Antibody Fv variants against a tail fiber assembly protein

The target is a tail fiber assembly protein, with the sequence: MSNIYIDWSKMVTAEMKEAEADAKLLIAVEAELTIRRLEADKAISPLQDAVDLEMATPEEAALLTEWKRYRVYLSRVPQQVGYHKVITWPEKPVDA

The starting Fv, numbered sequentially along each chain, is: VH: QVQLVQSGAEVKKPGASVKVSCKGSGYTFTSDFMHWVRQAPGQRLEWIGEIDPEVGSAYYNQKFKGRVTLTVDISASTAYMELSSLRSEDTAVYYCARPDDDPDMPGVISVWGQGTLVTVSS VL: DVVMTQSPLSLPVTPGEPASISCRSSQSLLEDKEPTFINWYLQKPGQSPQLLIYGVSNRASGVPDRFSGSGSGTDFTLKISRVEAEDVGVYYCMQETLKLMTFGQGTKVEIK

Here is the predicted structure of the unmutated complex.
Amino acid sequence: MSNIYIDWSKMVTAEMKEAEADAKLLIAVEAELTIRRLEADKAISPLQDAVDLEMATPEEAALLTEWKRYRVYLSRVPQQVGYHKVITWPEKPVDA
Amino acid sequence: QVQLVQSGAEVKKPGASVKVSCKGSGYTFTSDFMHWVRQAPGQRLEWIGEIDPEVGSAYYNQKFKGRVTLTVDISASTAYMELSSLRSEDTAVYYCARPDDDPDMPGVISVWGQGTLVTVSS
Amino acid sequence: DVVMTQSPLSLPVTPGEPASISCRSSQSLLEDKEPTFINWYLQKPGQSPQLLIYGVSNRASGVPDRFSGSGSGTDFTLKISRVEAEDVGVYYCMQETLKLMTFGQGTKVEIK
Repeated sequence: MSNIYIDWSKMVTAEMKEAEADAKLLIAVEAELTIRRLEADKAISPLQDAVDLEMATPEEAALLTEWKRYRVYLSRVPQQVGYHKVITWPEKPVDA
Repeated sequence: QVQLVQSGAEVKKPGASVKVSCKGSGYTFTSDFMHWVRQAPGQRLEWIGEIDPEVGSAYYNQKFKGRVTLTVDISASTAYMELSSLRSEDTAVYYCARPDDDPDMPGVISVWGQGTLVTVSS
Repeated sequence: DVVMTQSPLSLPVTPGEPASISCRSSQSLLEDKEPTFINWYLQKPGQSPQLLIYGVSNRASGVPDRFSGSGSGTDFTLKISRVEAEDVGVYYCMQETLKLMTFGQGTKVEIK
């Protein structure tokens, strides 16, 4: 019987590379979540001030509610089926 | 301990309006949306709409837009649903419902009022 | 409009046996640009609905592990591994999006 060399380091290396790529993808997704959360908070802050001071227009009050709902759906992204490889991002409110 | 208590049953004639109340306790009233859902006899649950109690902005199922008005009284920790131009097919149990502030399931409806039967008959 | 269709509408079961309820969305949830979630509720006779499963497969607090949810795309399933007498009632799937919540017709589970 001929000696067959099986290089187990290549098999481990392939698994390690796949795990590294997956970890990088997770990091990128978490960064995107952070960016979107900060953007929502920045949009909410002045609208909340206007509501708190009873200065908000009906349009500003509606926009505040839309950004708050967007933020809720951002917090649910980690619970989506297929996270973190398949993500449906909530659509941002448009009339800021 | 989160609790939603609704107003009692109503009997109305066609063309009238009804206003159902929903008082919340055991949580910060403005922490999340209040939802309204109805169930006609033998029928499926049907989402009517939601209101952000902090700002009073309401969103409606298009089926009910124009006949339903959602409001809140923050100082009373109470939400209201008013349905106008009542018809016999509006006979249903009306529920208020909301999330329970569980950080593991944000925005997920899990707390329901006991229901309010509205009967519309001539 | 999204229509949620449940099957079967009536499910007589023998205690201790498994049960399975199907829920189908008229549109693929993956085709929307909005995130969507499937929740399951049980309405026992004379009671308000109670949450069983949220986000397709997550059990709500206090829900026995005999209940499980699964699915993707247009097809979703609630399973009860061993039905107990207290499990009778009407089961509803519900799709929620940013703008709309839609319930299925309900599946009445009863002991035969």

All structures and binding effects here are computed, and only experiments could confirm them.

The first trial combines heavy-chain V108→E/light-chain K99→E, and predicted binding is weaker. The valine only grazes target R76, and the lysine target R69. Glutamates near two arginines might seem attractive, but the variant has no reliable pose to show what goes against them.

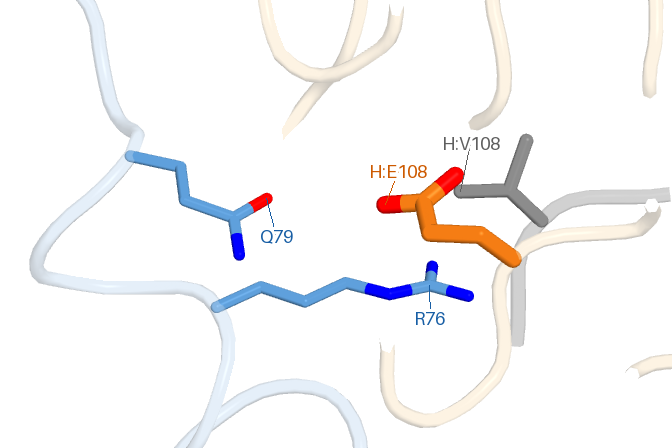
Heavy-chain V108→E near target R76 and Q79, with the old side chain gray, the new one orange and target residues blue. Dashes in these pictures mark polar contacts in a single prediction; some don't hold up in repeat predictions, and the text doesn't count them.

Light-chain P35→R ranks lower than the starting design. This CDR-L1 proline rests against target Y73, T88 and P90. A long, charged side chain may fit that patch less well than a compact ring, although the arginine cannot be placed with confidence.

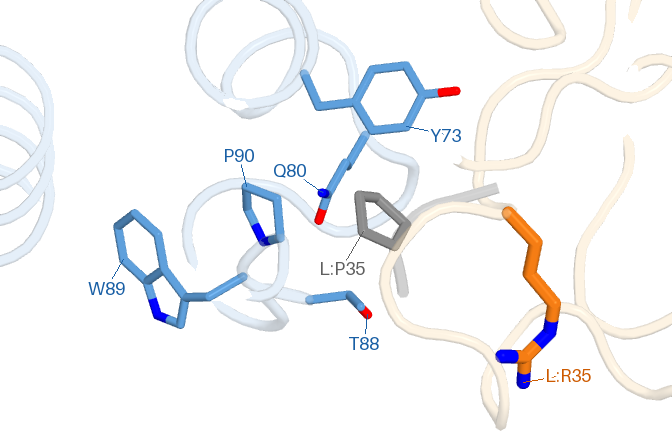
Light-chain P35→R with target Y73, T88 and P90.

With light-chain P35→L, predicted affinity also falls, and the pose is again uncertain. Leucine is nonpolar, so charge cannot explain both results. Proline's shape, or its restraint on the loop backbone, probably matters.

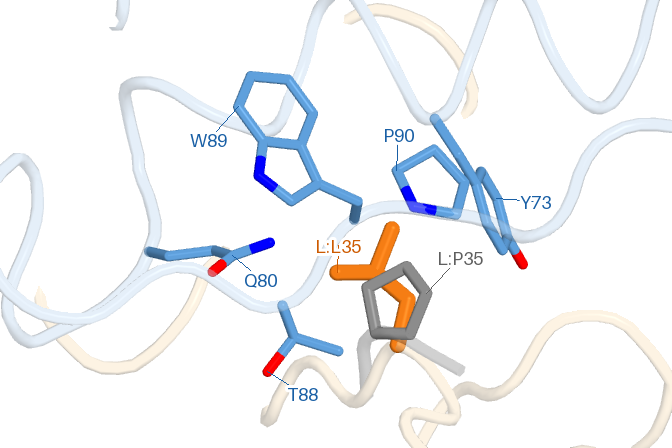
Light-chain P35→L beside target Y73, T88 and P90.

Light-chain L98→P is strongly favored by the calculation. The CDR-L3 leucine lies against target R69 and Y73, with a backbone hydrogen bond to R69, while proline keeps only the Y73 contact. Elsewhere, light-chain Y54 meets target Q79, and light-chain K99 gains a salt bridge to target E66, though it also nears the positive R69. Light-chain P35 loses target T88, and light-chain T97 its backbone hydrogen bond to target Y73. This mixed exchange hardly explains so large a gain; perhaps proline holds the loop in a suitable shape. The variant becomes the best design so far.

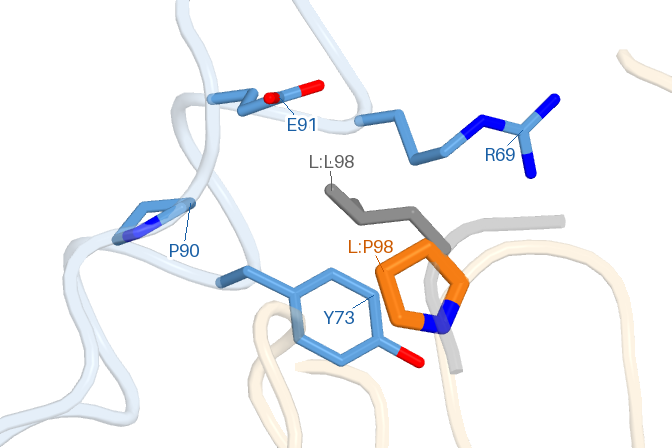
Light-chain L98→P with target R69 and Y73.

On that background, heavy-chain D52→Y/light-chain F37→Y makes predicted binding much weaker. The aspartate hydrogen-bonds to target T65 and forms a salt bridge with target K68. Its replacement touches both and hydrogen-bonds to K68, but offers no charge. The light-chain tyrosine keeps phenylalanine's contacts with target Y73, R76, Q79 and Q80, adding hydrogen bonds to Q80 and the Y73 backbone. The new bonds apparently do not cover the cost.

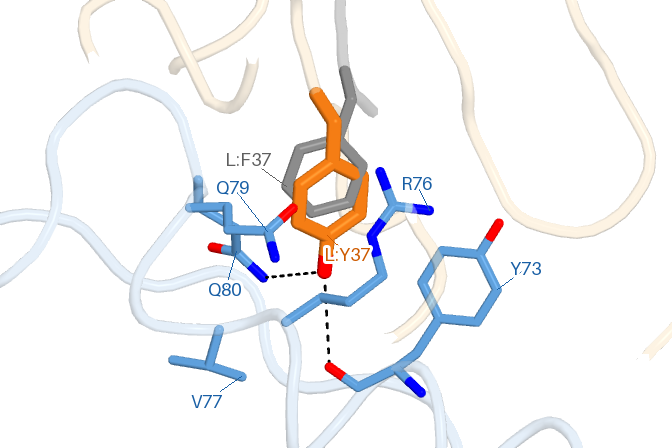
Light-chain F37→Y among target Y73, R76, Q79 and Q80.

Heavy-chain E54→Q/light-chain F37→H leaves the ranking essentially unchanged. Glutamine preserves the hydrogen bond to target Q48 while removing a negative charge near target D52. Histidine retains phenylalanine's packing partners and hydrogen-bonds to the backbone of target R76. Both substitutions could be neutral, or their effects could cancel, and neither is carried forward.

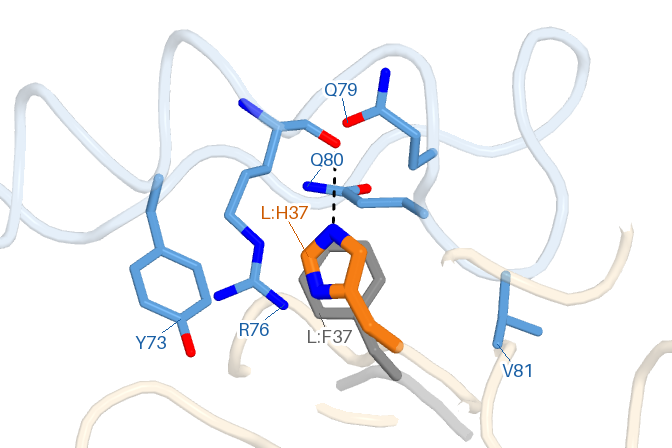
Light-chain F37→H among target Y73, R76, Q79 and Q80.

The next trial, light-chain D32→E/E96→R, is strongly disfavored by the calculation. D32 has only marginal contact with target T88, whereas E96 forms a salt bridge with target R76. Putting a positive charge opposite that arginine is the likelier cause, but the substitutions are not separated and no dependable pose emerges.

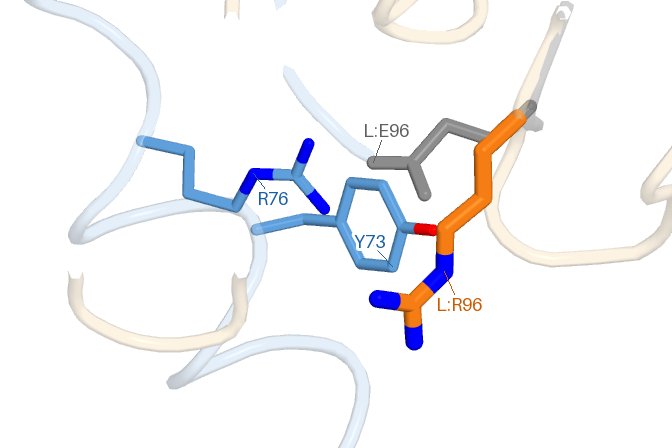
Light-chain E96→R laid onto the earlier design's pose, with target Y73 and R76.

Taken alone, light-chain F37→Y lowers predicted affinity. The ring still lies against target Y73, R76 and Q80 and gains a hydrogen bond to Q80, but loses Q79. Accommodating the hydroxyl may shift the ring. The decline is smaller than when heavy-chain D52→Y accompanies it, suggesting that replacing the aspartate carries its own cost.

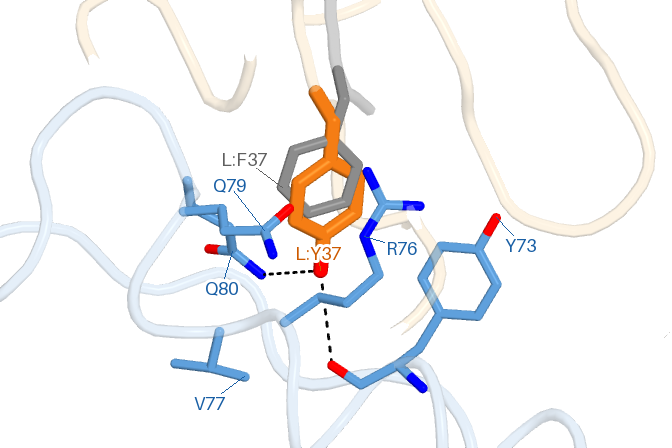
Light-chain F37→Y with target Y73, R76, Q79 and Q80.

Light-chain F37→Q ranks far lower than the best design so far. Glutamine hydrogen-bonds to target R76 and Q79, but its packing shrinks to R76 alone. A flexible amide seems a poor substitute for a broad aromatic face.

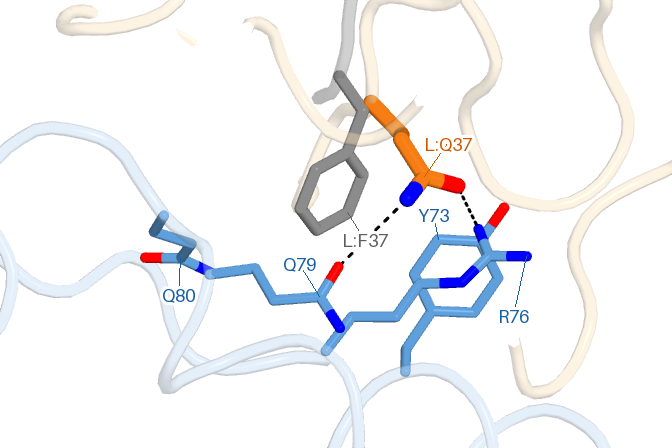
Light-chain F37→Q beside target Y73, R76, Q79 and Q80.

For light-chain F37→L/K99→F, predicted affinity falls steeply. Leucine keeps position 37 hydrophobic but removes the flat ring, and phenylalanine at 99 cannot make lysine's salt bridge to target E66. Either loss could matter, and the pose is too uncertain to say more.

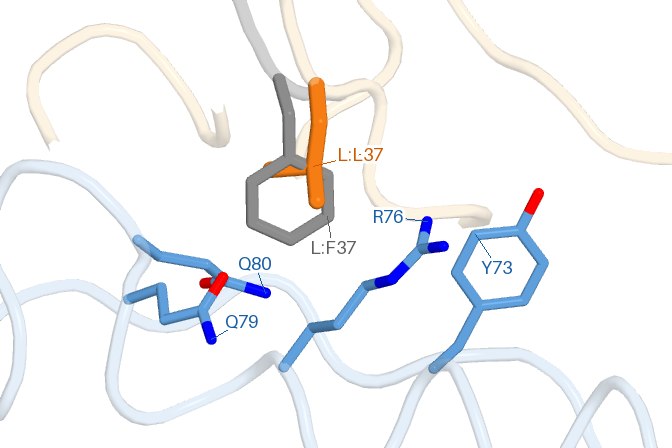
Light-chain F37→L with target Y73, R76, Q79 and Q80.

With heavy-chain E50→N/light-chain P35→Y, the modelled interface deteriorates sharply. Glutamate's salt bridge to target R69 gives way to a glancing contact. Tyrosine trades proline's contacts with target Y73 and P90 for Q80 and T88, plus a hydrogen bond to the V81 backbone. CDR-L3 gains hydrogen bonds too, yet losing the salt bridge, the proline or both appears to outweigh them.

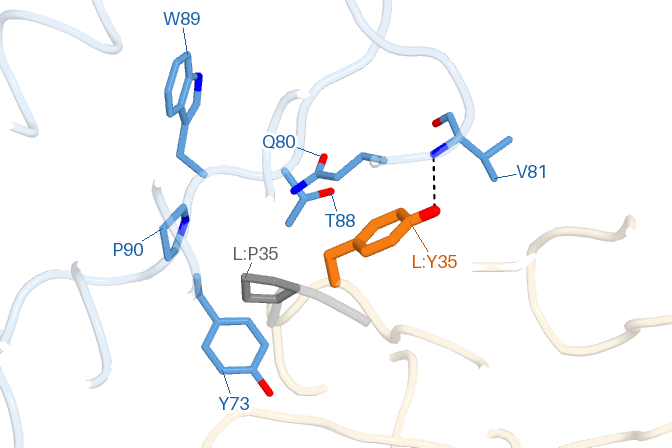
Light-chain P35→Y with target Y73, Q80, V81, T88 and P90.

Light-chain F37→R gives much weaker predicted binding. It removes the aromatic ring and would bring a positive charge close to target R76. Repulsion is plausible, though there is no trustworthy pose to confirm it.

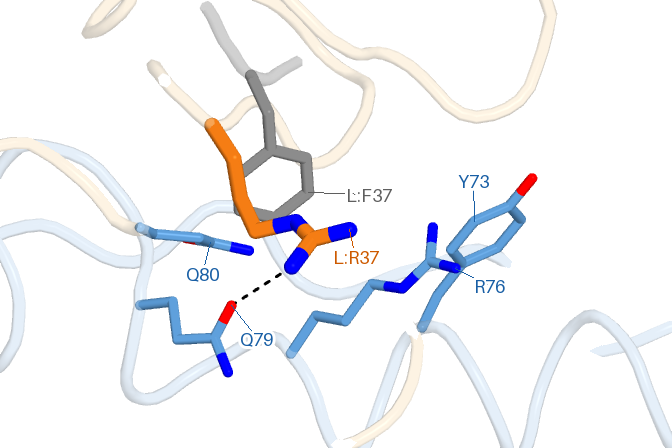
Light-chain F37→R near target Y73, R76, Q79 and Q80.

With light-chain D32→S/I38→L, predicted affinity rises, and this becomes the best design so far. Serine, like the aspartate, only skims target T88. Leucine just reaches target V81, where isoleucine has no consistent target contact. Such faint contacts do not explain the gain. CDR-L1 may settle differently, but neither substitution can be credited alone.

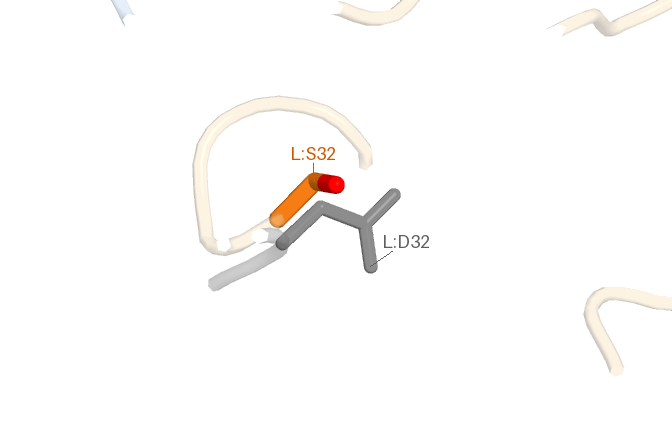
Light-chain D32→S, with no target residue close enough to be drawn.

Heavy-chain M105→I ranks about level with that design and is not kept. Both side chains merely brush target Q79, so this CDR-H3 position seems indifferent to a swap between these nonpolar residues.

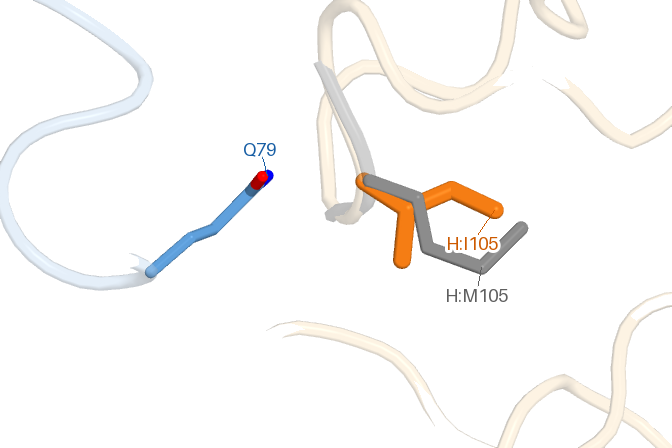
Heavy-chain M105→I near target Q79.

Light-chain L30→V/F37→M is heavily disfavored by the calculation. Valine keeps leucine's contacts with target V81 and V86, but methionine holds only target R76 and Q79, giving up Y73 and Q80. Heavy-chain P106 also loses its backbone hydrogen bonds to target R76 and Q79, and light-chain P35 leaves target Q80. The contacts point toward the missing ring, though the valine may contribute.

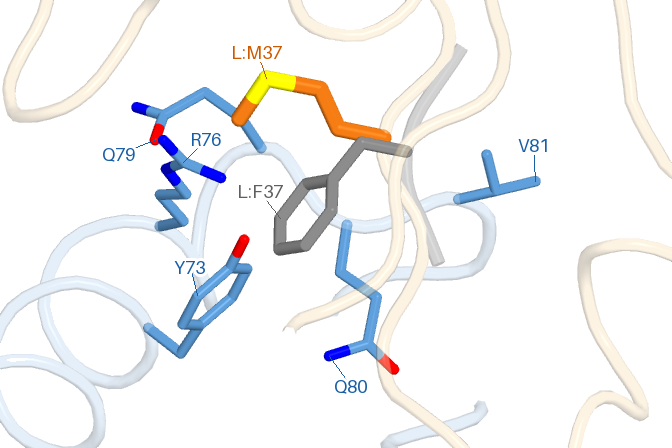
Light-chain F37→M among target Y73, R76, Q79 and Q80.

After light-chain L30→D/F37→Y, predicted binding is weaker. Aspartate stays against target V81 but loses V86, placing a charge on a nonpolar patch. Tyrosine keeps the ring's packing partners without adding a hydrogen bond. Since F37→Y alone also ranks lower on the earlier background, the aspartate's share is unclear.

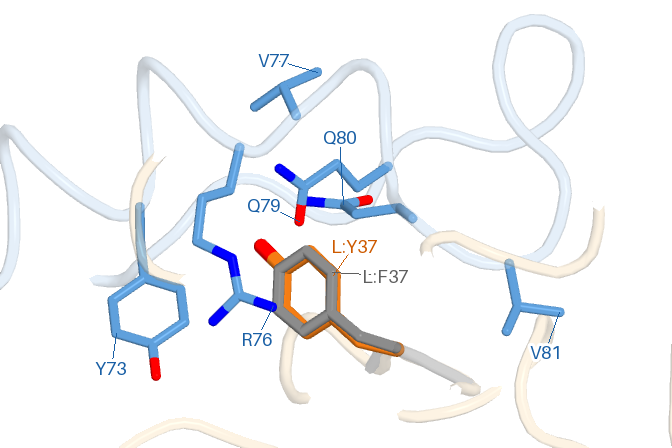
Light-chain F37→Y with target Y73, R76, Q79, Q80 and V81.

The best design overall carries light-chain D32→S/I38→L/L98→P, ranks far higher than the start and has a confidently modelled interface. Its sequence is: VH: QVQLVQSGAEVKKPGASVKVSCKGSGYTFTSDFMHWVRQAPGQRLEWIGEIDPEVGSAYYNQKFKGRVTLTVDISASTAYMELSSLRSEDTAVYYCARPDDDPDMPGVISVWGQGTLVTVSS VL: DVVMTQSPLSLPVTPGEPASISCRSSQSLLESKEPTFLNWYLQKPGQSPQLLIYGVSNRASGVPDRFSGSGSGTDFTLKISRVEAEDVGVYYCMQETPKLMTFGQGTKVEIK

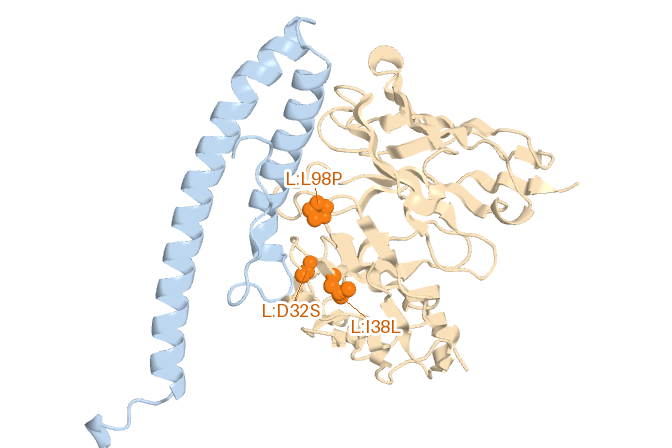
The whole final complex, with the target pale blue, the binder pale orange and side chains that differ from the start as orange spheres.

Against this target, the predictions favor a flat ring at light-chain 37, lying among target Y73, R76, Q79 and Q80. Phenylalanine serves well, and histidine holds level in the one pairing tried. Tyrosine ranks lower, and every variant with a nonaromatic residue there ranks far lower. They also favor prolines at light-chain 35 and 98, and serine 32 together with leucine 38. In the final model, light-chain L29, L30, V56 and F76 give target V81 a nonpolar setting, while heavy-chain F33 and V55 cover target T65 and R69, and V51 and A61, respectively.

The favored designs also match the target's charges: heavy-chain E50 meets target R69, heavy-chain D52 and E54 sit by target K68, and light-chain E96 and K99 pair with target R76 and E66. The backbone of heavy-chain P106 and G107 further holds target R76. These charged positions are varied only in paired substitutions, so their individual weights remain uncertain. On the calculated evidence, avoid reversing those charges, putting larger side chains at light-chain 35, or trading aromatic packing and salt bridges for extra hydrogen bonds.